The target is a pectinesterase from rosids, possibly a single domain of it.

Target sequence: MLVGDGIGKTIITGSKSVGGGTTTFRSATVAAVGDGFIAQDITFRNTAGAKNHQAVALRSGSDLSVFYRCSFEGYQDTLYVHSDRQFYRECNIYGTVDFIFGNAAAVFQNCNIFARNPPNKVNTITAQGRTDANQNTGISIHNSRGFGRLGFETGPELG

Starting minibinder: MLELELDSSDDDTPIGYIYQNENGRYVLELYREKGDKEKELIKRVESSDSRDILRAFQEYQREV

Predicted starting complex, target first:
Amino acid sequence: MLVGDGIGKTIITGSKSVGGGTTTFRSATVAAVGDGFIAQDITFRNTAGAKNHQAVALRSGSDLSVFYRCSFEGYQDTLYVHSDRQFYRECNIYGTVDFIFGNAAAVFQNCNIFARNPPNKVNTITAQGRTDANQNTGISIHNSRGFGRLGFETGPELG
Amino acid sequence: MLELELDSSDDDTPIGYIYQNENGRYVLELYREKGDKEKELIKRVESSDSRDILRAFQEYQREV
Repeated sequence: MLVGDGIGKTIITGSKSVGGGTTTFRSATVAAVGDGFIAQDITFRNTAGAKNHQAVALRSGSDLSVFYRCSFEGYQDTLYVHSDRQFYRECNIYGTVDFIFGNAAAVFQNCNIFARNPPNKVNTITAQGRTDANQNTGISIHNSRGFGRLGFETGPELG
Repeated sequence: MLELELDSSDDDTPIGYIYQNENGRYVLELYREKGDKEKELIKRVESSDSRDILRAFQEYQREV
């Protein structure tokens, strides 16, 4: 279990983006790859601006991974829930477009979701693509709050 | 098992890793690219406290 000093105190930062010449997958500041990965009290950040397109703060392919009291801060594609079963509890997620996306079976509980100013005035919180019909996938958001600065807010119930 | 990959290079290989060893201690390994997919270990920090290795990584990021 990886424990930091708290949101905004332990900050792991990157700035790679598709606009900067990499791929969405490779842009991740951090990739969680060991199964059963648990993180607490950490901020994962991608500082590539909204104009730089896809820029991932954290990608998780860790089956049964848990993020507790973490912050995921970016713009487009901030949190890449790539595959397998994942749990996010009491987390903050910031982004503009598709900022929670991927093919994992991911559950968000008691989270705060912050919509930032998008380049084209349109926010999209979740996106997923499924390429294998046998995948157990889906993004479920429970007991969570949505926030935004430009008035295209949603309530906490997404899904 | 704890395993993290930190940042990736242009050739899709990470420049750093955080993991727990057999004794349950946290390890941070940081690498510099040497070209042609070769990497050199430039820093290794081991601690029983994950906050120590996370602080070490943050200090590394400030230096670059």

All structures and binding effects here are computed, and only experiments could confirm them.

## Variant 1: V64L

V64L is predicted to be harmless. The binder's last residue makes no lasting contact with the target as valine or leucine, so the extra carbon has nothing to engage. The starting design remains the current lead.

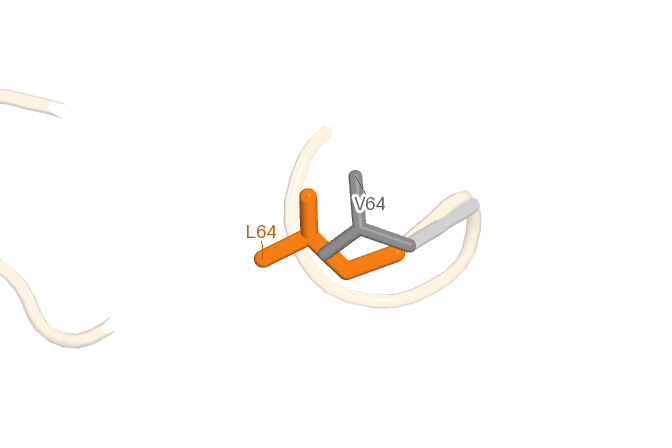
V64L has no target residue close enough to draw; in all close-ups, old side chains are gray, new ones orange and target residues blue. The close-ups each come from a single predicted structure, whose polar contacts are dashed; a bond that most other predictions lack is treated as absent in the text.

## Variant 2: L4G/R51M

With L4G/R51M, computed binding goes down sharply, and the model cannot place the binder reliably. In the current lead, L4 on the first strand rests against target V30, and R51 on the helix lies along target V3, G4 and D5. Glycine removes a hydrophobic side chain and tends to loosen strands, while methionine removes a positive charge near an aspartate. Either could be responsible.

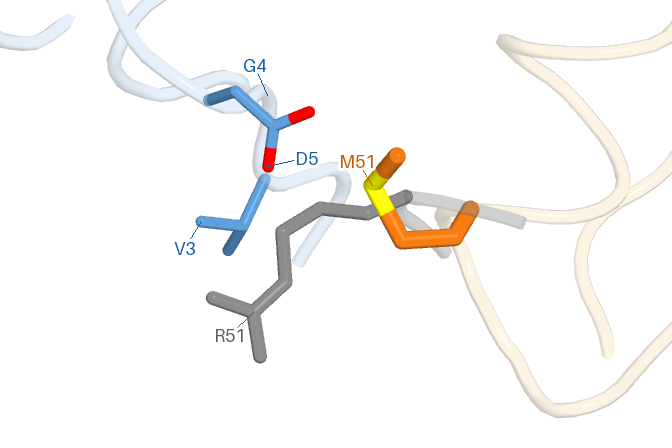
R51M beside target V3, G4 and D5.

## Variant 3: I18E/Q61T

I18E/Q61T scores far below the current lead and yields no dependable pose. Binder I18, on the second strand, grazes target L2, so glutamate brings a charge near a hydrophobic group. Binder Q61, on the helix, hydrogen-bonds to the backbone of target T13, which the shorter threonine may not reach.

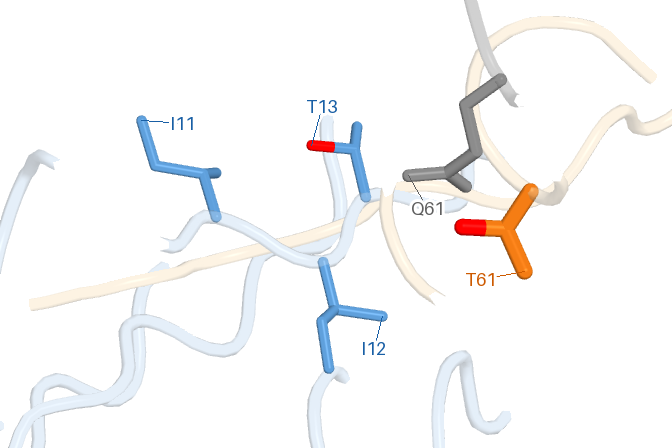
Q61T, laid onto the earlier design's pose, near target I11, I12 and T13.

## Variant 4: L54I/Q61S

L54I/Q61S is predicted to impair binding severely, again leaving the placement uncertain. Binder L54 sits on the helix against target L2, T10 and I42. Isoleucine is just as hydrophobic but branches closer to the backbone, which may fit this patch poorly. Serine also shortens the side chain that reached target T13, so this variant cannot separate the two effects.

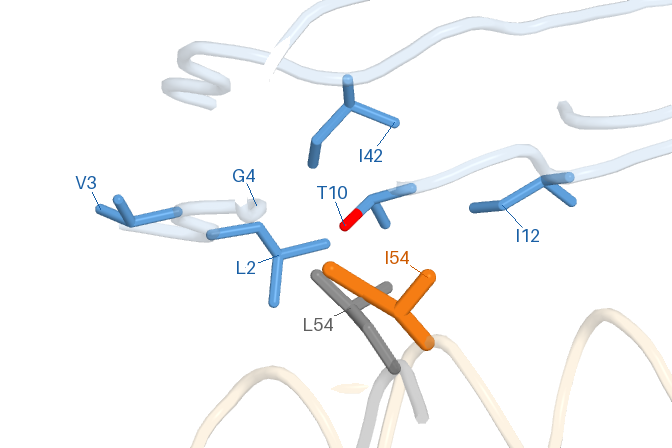
L54I among target L2, V3, G4, T10, I12 and I42.

## Variant 5: S50R

By the model, S50R is much less likely to bind, and no convincing complex emerges. The binder's small S50 tucks against target L2 and hydrogen-bonds to the backbone of target V3. So close an approach by the helix probably leaves no room for a long, charged arginine.

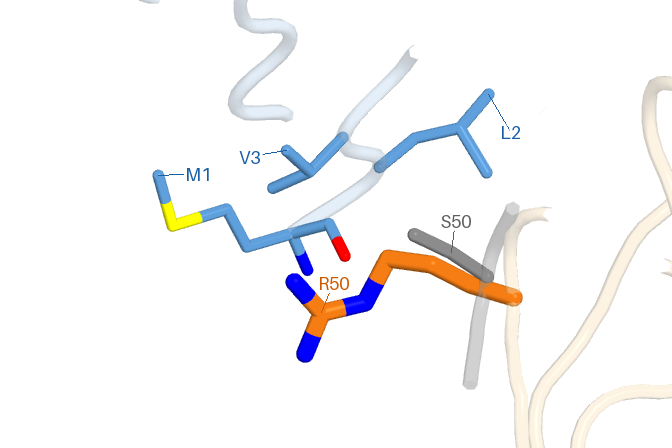
S50R next to target M1, L2 and V3.

## Variant 6: D12N/R51F

Computed binding drops steeply with D12N/R51F, and the pose is unresolved. Binder D12, in a loop, forms a salt bridge with target R26 that neutral asparagine cannot keep. Phenylalanine at 51 replaces a flexible, charged chain with a rigid ring beside target V3, G4 and D5. Both replacements of R51 fare badly, but neither comes alone.

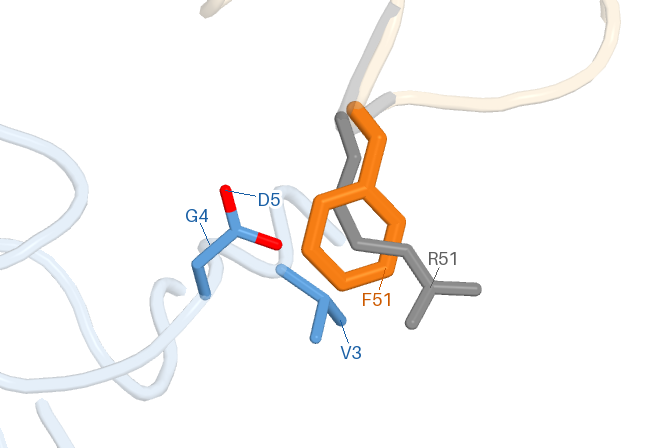
R51F beside target V3, G4 and D5.

## Variant 7: E3S

E3S scores level with the current lead and is not kept. Binder E3 leans on target V33, whereas serine meets that residue through a hydrogen bond between backbones. Such strand pairing needs no particular side chain, which may explain why the glutamate is dispensable.

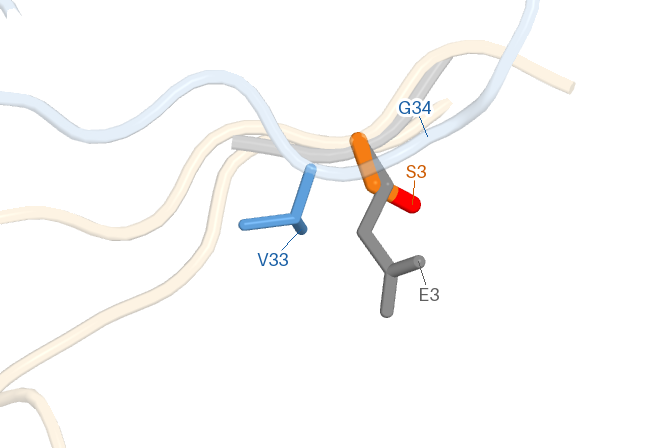
E3S near target V33 and G34.

## Variant 8: Q61S

Q61S alone is predicted to be harmful. The binder loses its hydrogen bond to the backbone of target T13, and serine only brushes target I11, so glutamine's reach appears to matter. The decline is smaller than with L54I/Q61S, suggesting that isoleucine added damage of its own.

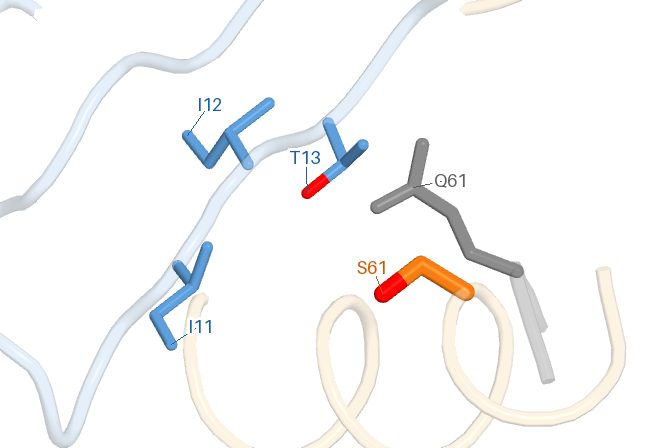
Q61S near target I11, I12 and T13.

## Variant 9: Q58M/E63S

Q58M/E63S is predicted to be helpful and becomes the current lead. On the binder's helix, Q58 touches target T10 and hydrogen-bonds to the backbone of target K9. Methionine gives up that bond but lies across target K9, T10 and I11, whose carbon-rich side chains should suit a flexible, nonpolar partner. Binder position 63 stays clear of the target either way. The contacts point to M58, though neither edit is tested alone.

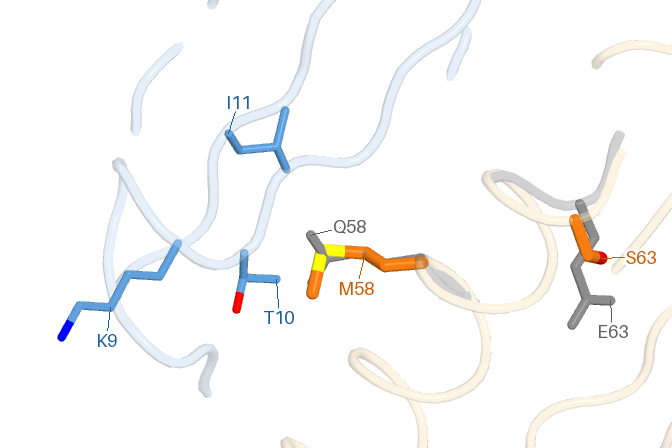
Q58M/E63S, with target K9, T10 and I11.

## Variant 10: L4Q/S8Q

L4Q/S8Q scores well below the current lead, and the binder adopts a different pose. Binder L4 nestles against target V30 and F37, but polar glutamine holds no contact there. In the binder's loop, S8 only skims target K16, while Q8 touches and hydrogen-bonds to target T47. Those new contacts accompany the changed placement and apparently do not make up for losing a hydrophobic anchor.

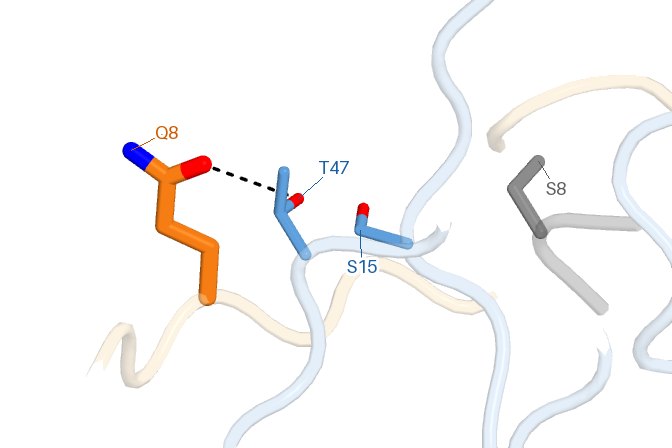
S8Q, with the old binder laid onto the new pose, near target S15 and T47.

## Variant 11: S8G/L54F

S8G/L54F leaves computed binding about where it was, so neither edit is carried forward. Binder G8 hydrogen-bonds through its backbone to target K16. F54 keeps leucine's contacts with target L2, T10 and I42 and adds V3 and I12. Nearby, binder R51 gains a backbone hydrogen bond with target V3 but stops resting on target D5. More contacts bring no net benefit here.

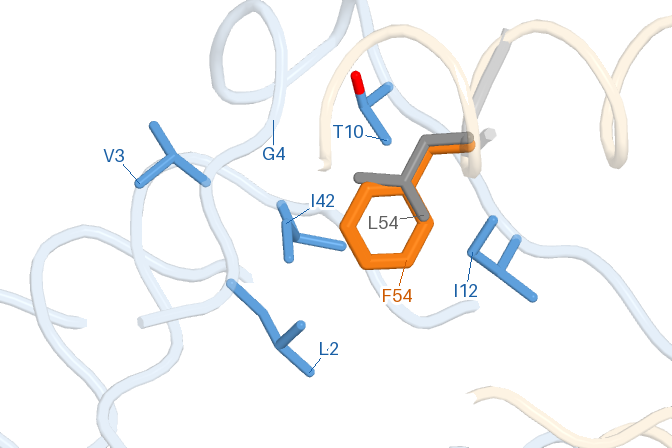
L54F among target L2, V3, G4, T10, I12 and I42.

## Variant 12: I15S

I15S is predicted to make little difference, and the current lead stands. This position on the binder's second strand has no persistent target contact before or after, consistent with its tolerating a small polar residue.

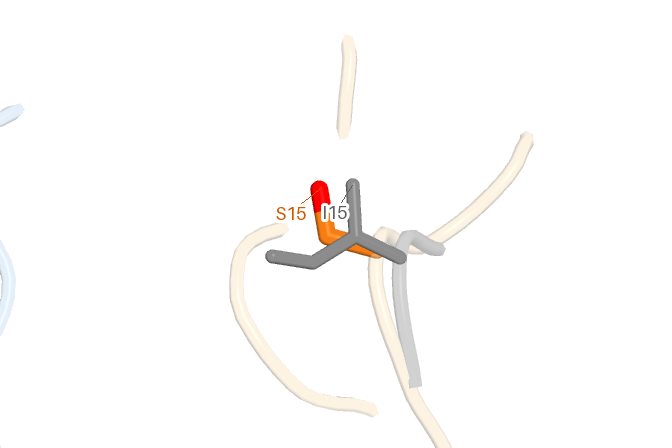
I15S, with no target residue near enough to draw.

## Variant 13: L4M/Q61D

L4M/Q61D is predicted to be very harmful. Binder M4 retains the contacts with target V30 and F37 and adds target L2. The shorter D61 scarcely reaches target T13 and, unlike glutamine, cannot donate a hydrogen bond to a backbone carbonyl. Binder M58 also loses touch with target I11. Given the Q61S result, position 61 is the likelier cause, though M4 may contribute.

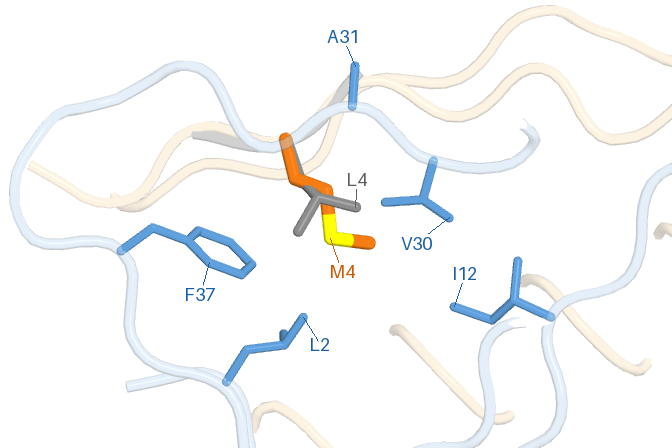
L4M near target L2, I12, V30, A31 and F37.

## Variant 14: L2N/Y26L

The L2N/Y26L variant is far less likely to bind, by the model, and its pose shifts. The binder's L2 sits against the target's L2 and F37, a nonpolar surface where asparagine keeps no contact. Binder Y26, on the third strand, touches target M1 and hydrogen-bonds to its backbone. Leucine has no hydroxyl for that bond and meets target L2 instead. Binder R51 also slips off target G4. Either edit could drive the loss.

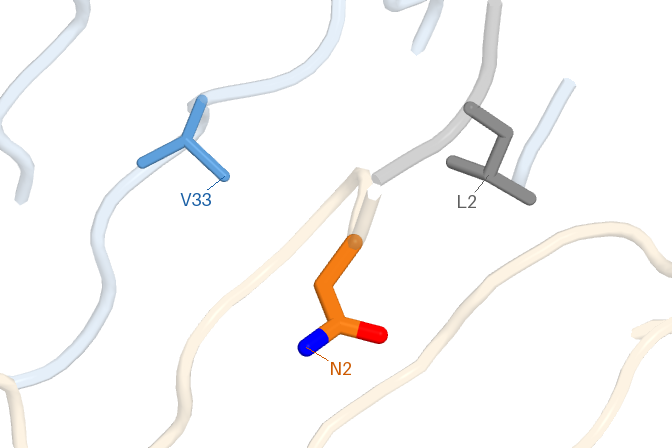
L2N, with the old binder laid onto the new pose, near target V33.

## Variant 15: L54F

L54F alone is predicted to improve binding and becomes the current lead. The ring preserves the contacts with target L2, T10 and I42 and extends to V3 and G4. Binder L2 now reaches target F44, while binder R51 gives up target G4. A broad aromatic side chain seems to fill this patch better than leucine or isoleucine. The flat result for S8G/L54F suggests that glycine offset the gain, perhaps by loosening the loop.

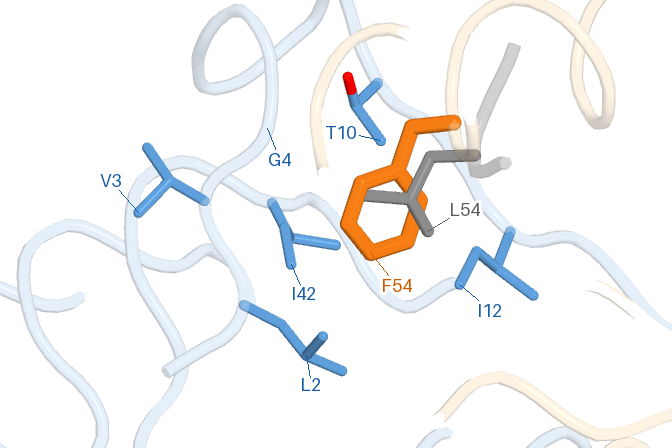
L54F beside target L2, V3, G4, T10, I12 and I42.

## Variant 16: E5F/F57Y

E5F/F57Y scores about the same as the current lead and is not adopted. Binder position 5, in a loop, trades a salt bridge with target K16 for contact with target V30, keeping its backbone bond to target T29. Binder Y57 rests on target I12 just as F57 does.

Elsewhere, binder D7, Q20 and R51 pick up contacts with target S15, M1 and G4, respectively. Binder L2, L6 and F54 lose theirs with target F44, T29 and G4. These changes may roughly cancel.

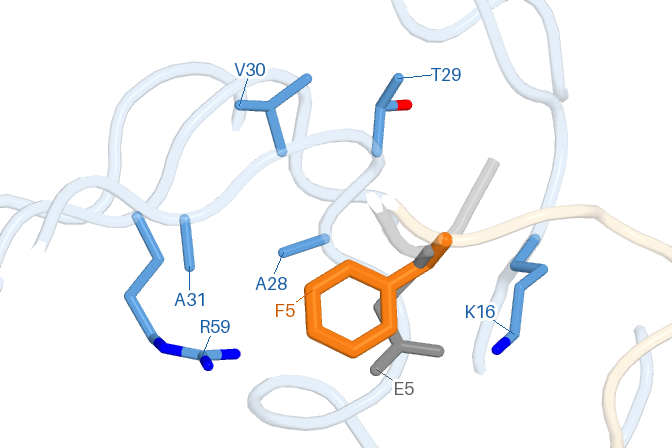
E5F near target K16, A28, T29, V30, A31 and R59.

## The final design

The best design overall is variant 15, carrying L54F/Q58M/E63S. It scores far above the starting design, with a confidently predicted interface.

Final sequence: MLELELDSSDDDTPIGYIYQNENGRYVLELYREKGDKEKELIKRVESSDSRDIFRAFMEYQRSV

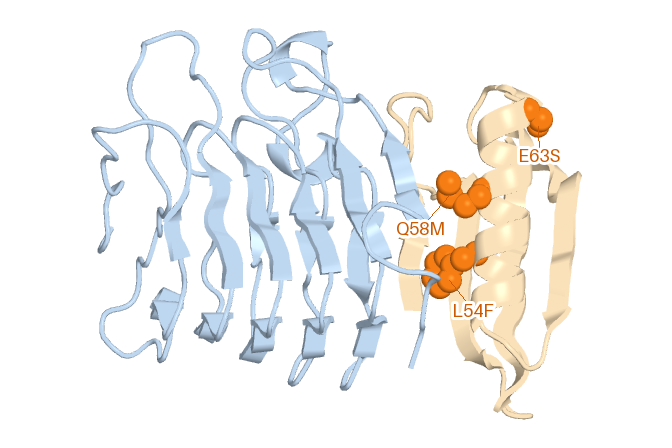
The final complex, with the target pale blue, the binder pale orange and side chains that differ from the start as orange spheres.

## What the predictions favor

The predictions favor a binder whose first strand and following loop pair, backbone to backbone, with target T29, A31 and V33. Binder positions 2 and 4 appear to need hydrophobic side chains facing target L2, V30 and F37, while position 3 accepts glutamate or serine.

Along the binder's helix, they favor a small serine at 50, phenylalanine at 54 over target L2, T10 and I42, and probably methionine at 58 against target T10 and I11. Position 57 takes either aromatic tried, beside target I12. Position 61 does best with glutamine, long enough to hydrogen-bond to the backbone of target I11 and T13.

Binder D12 and R55 form modelled salt bridges with target R26 and D5. They seem worth keeping, along with I18, Y26 and R51, although none is tested alone. Binder positions 15 and 64 tolerate the edits tried.

The clearest things to avoid are arginine at binder position 50 and short side chains at 61. Paired edits also argue against isoleucine at 54, polar residues at 2 or 4, and glycine at 4 or 8.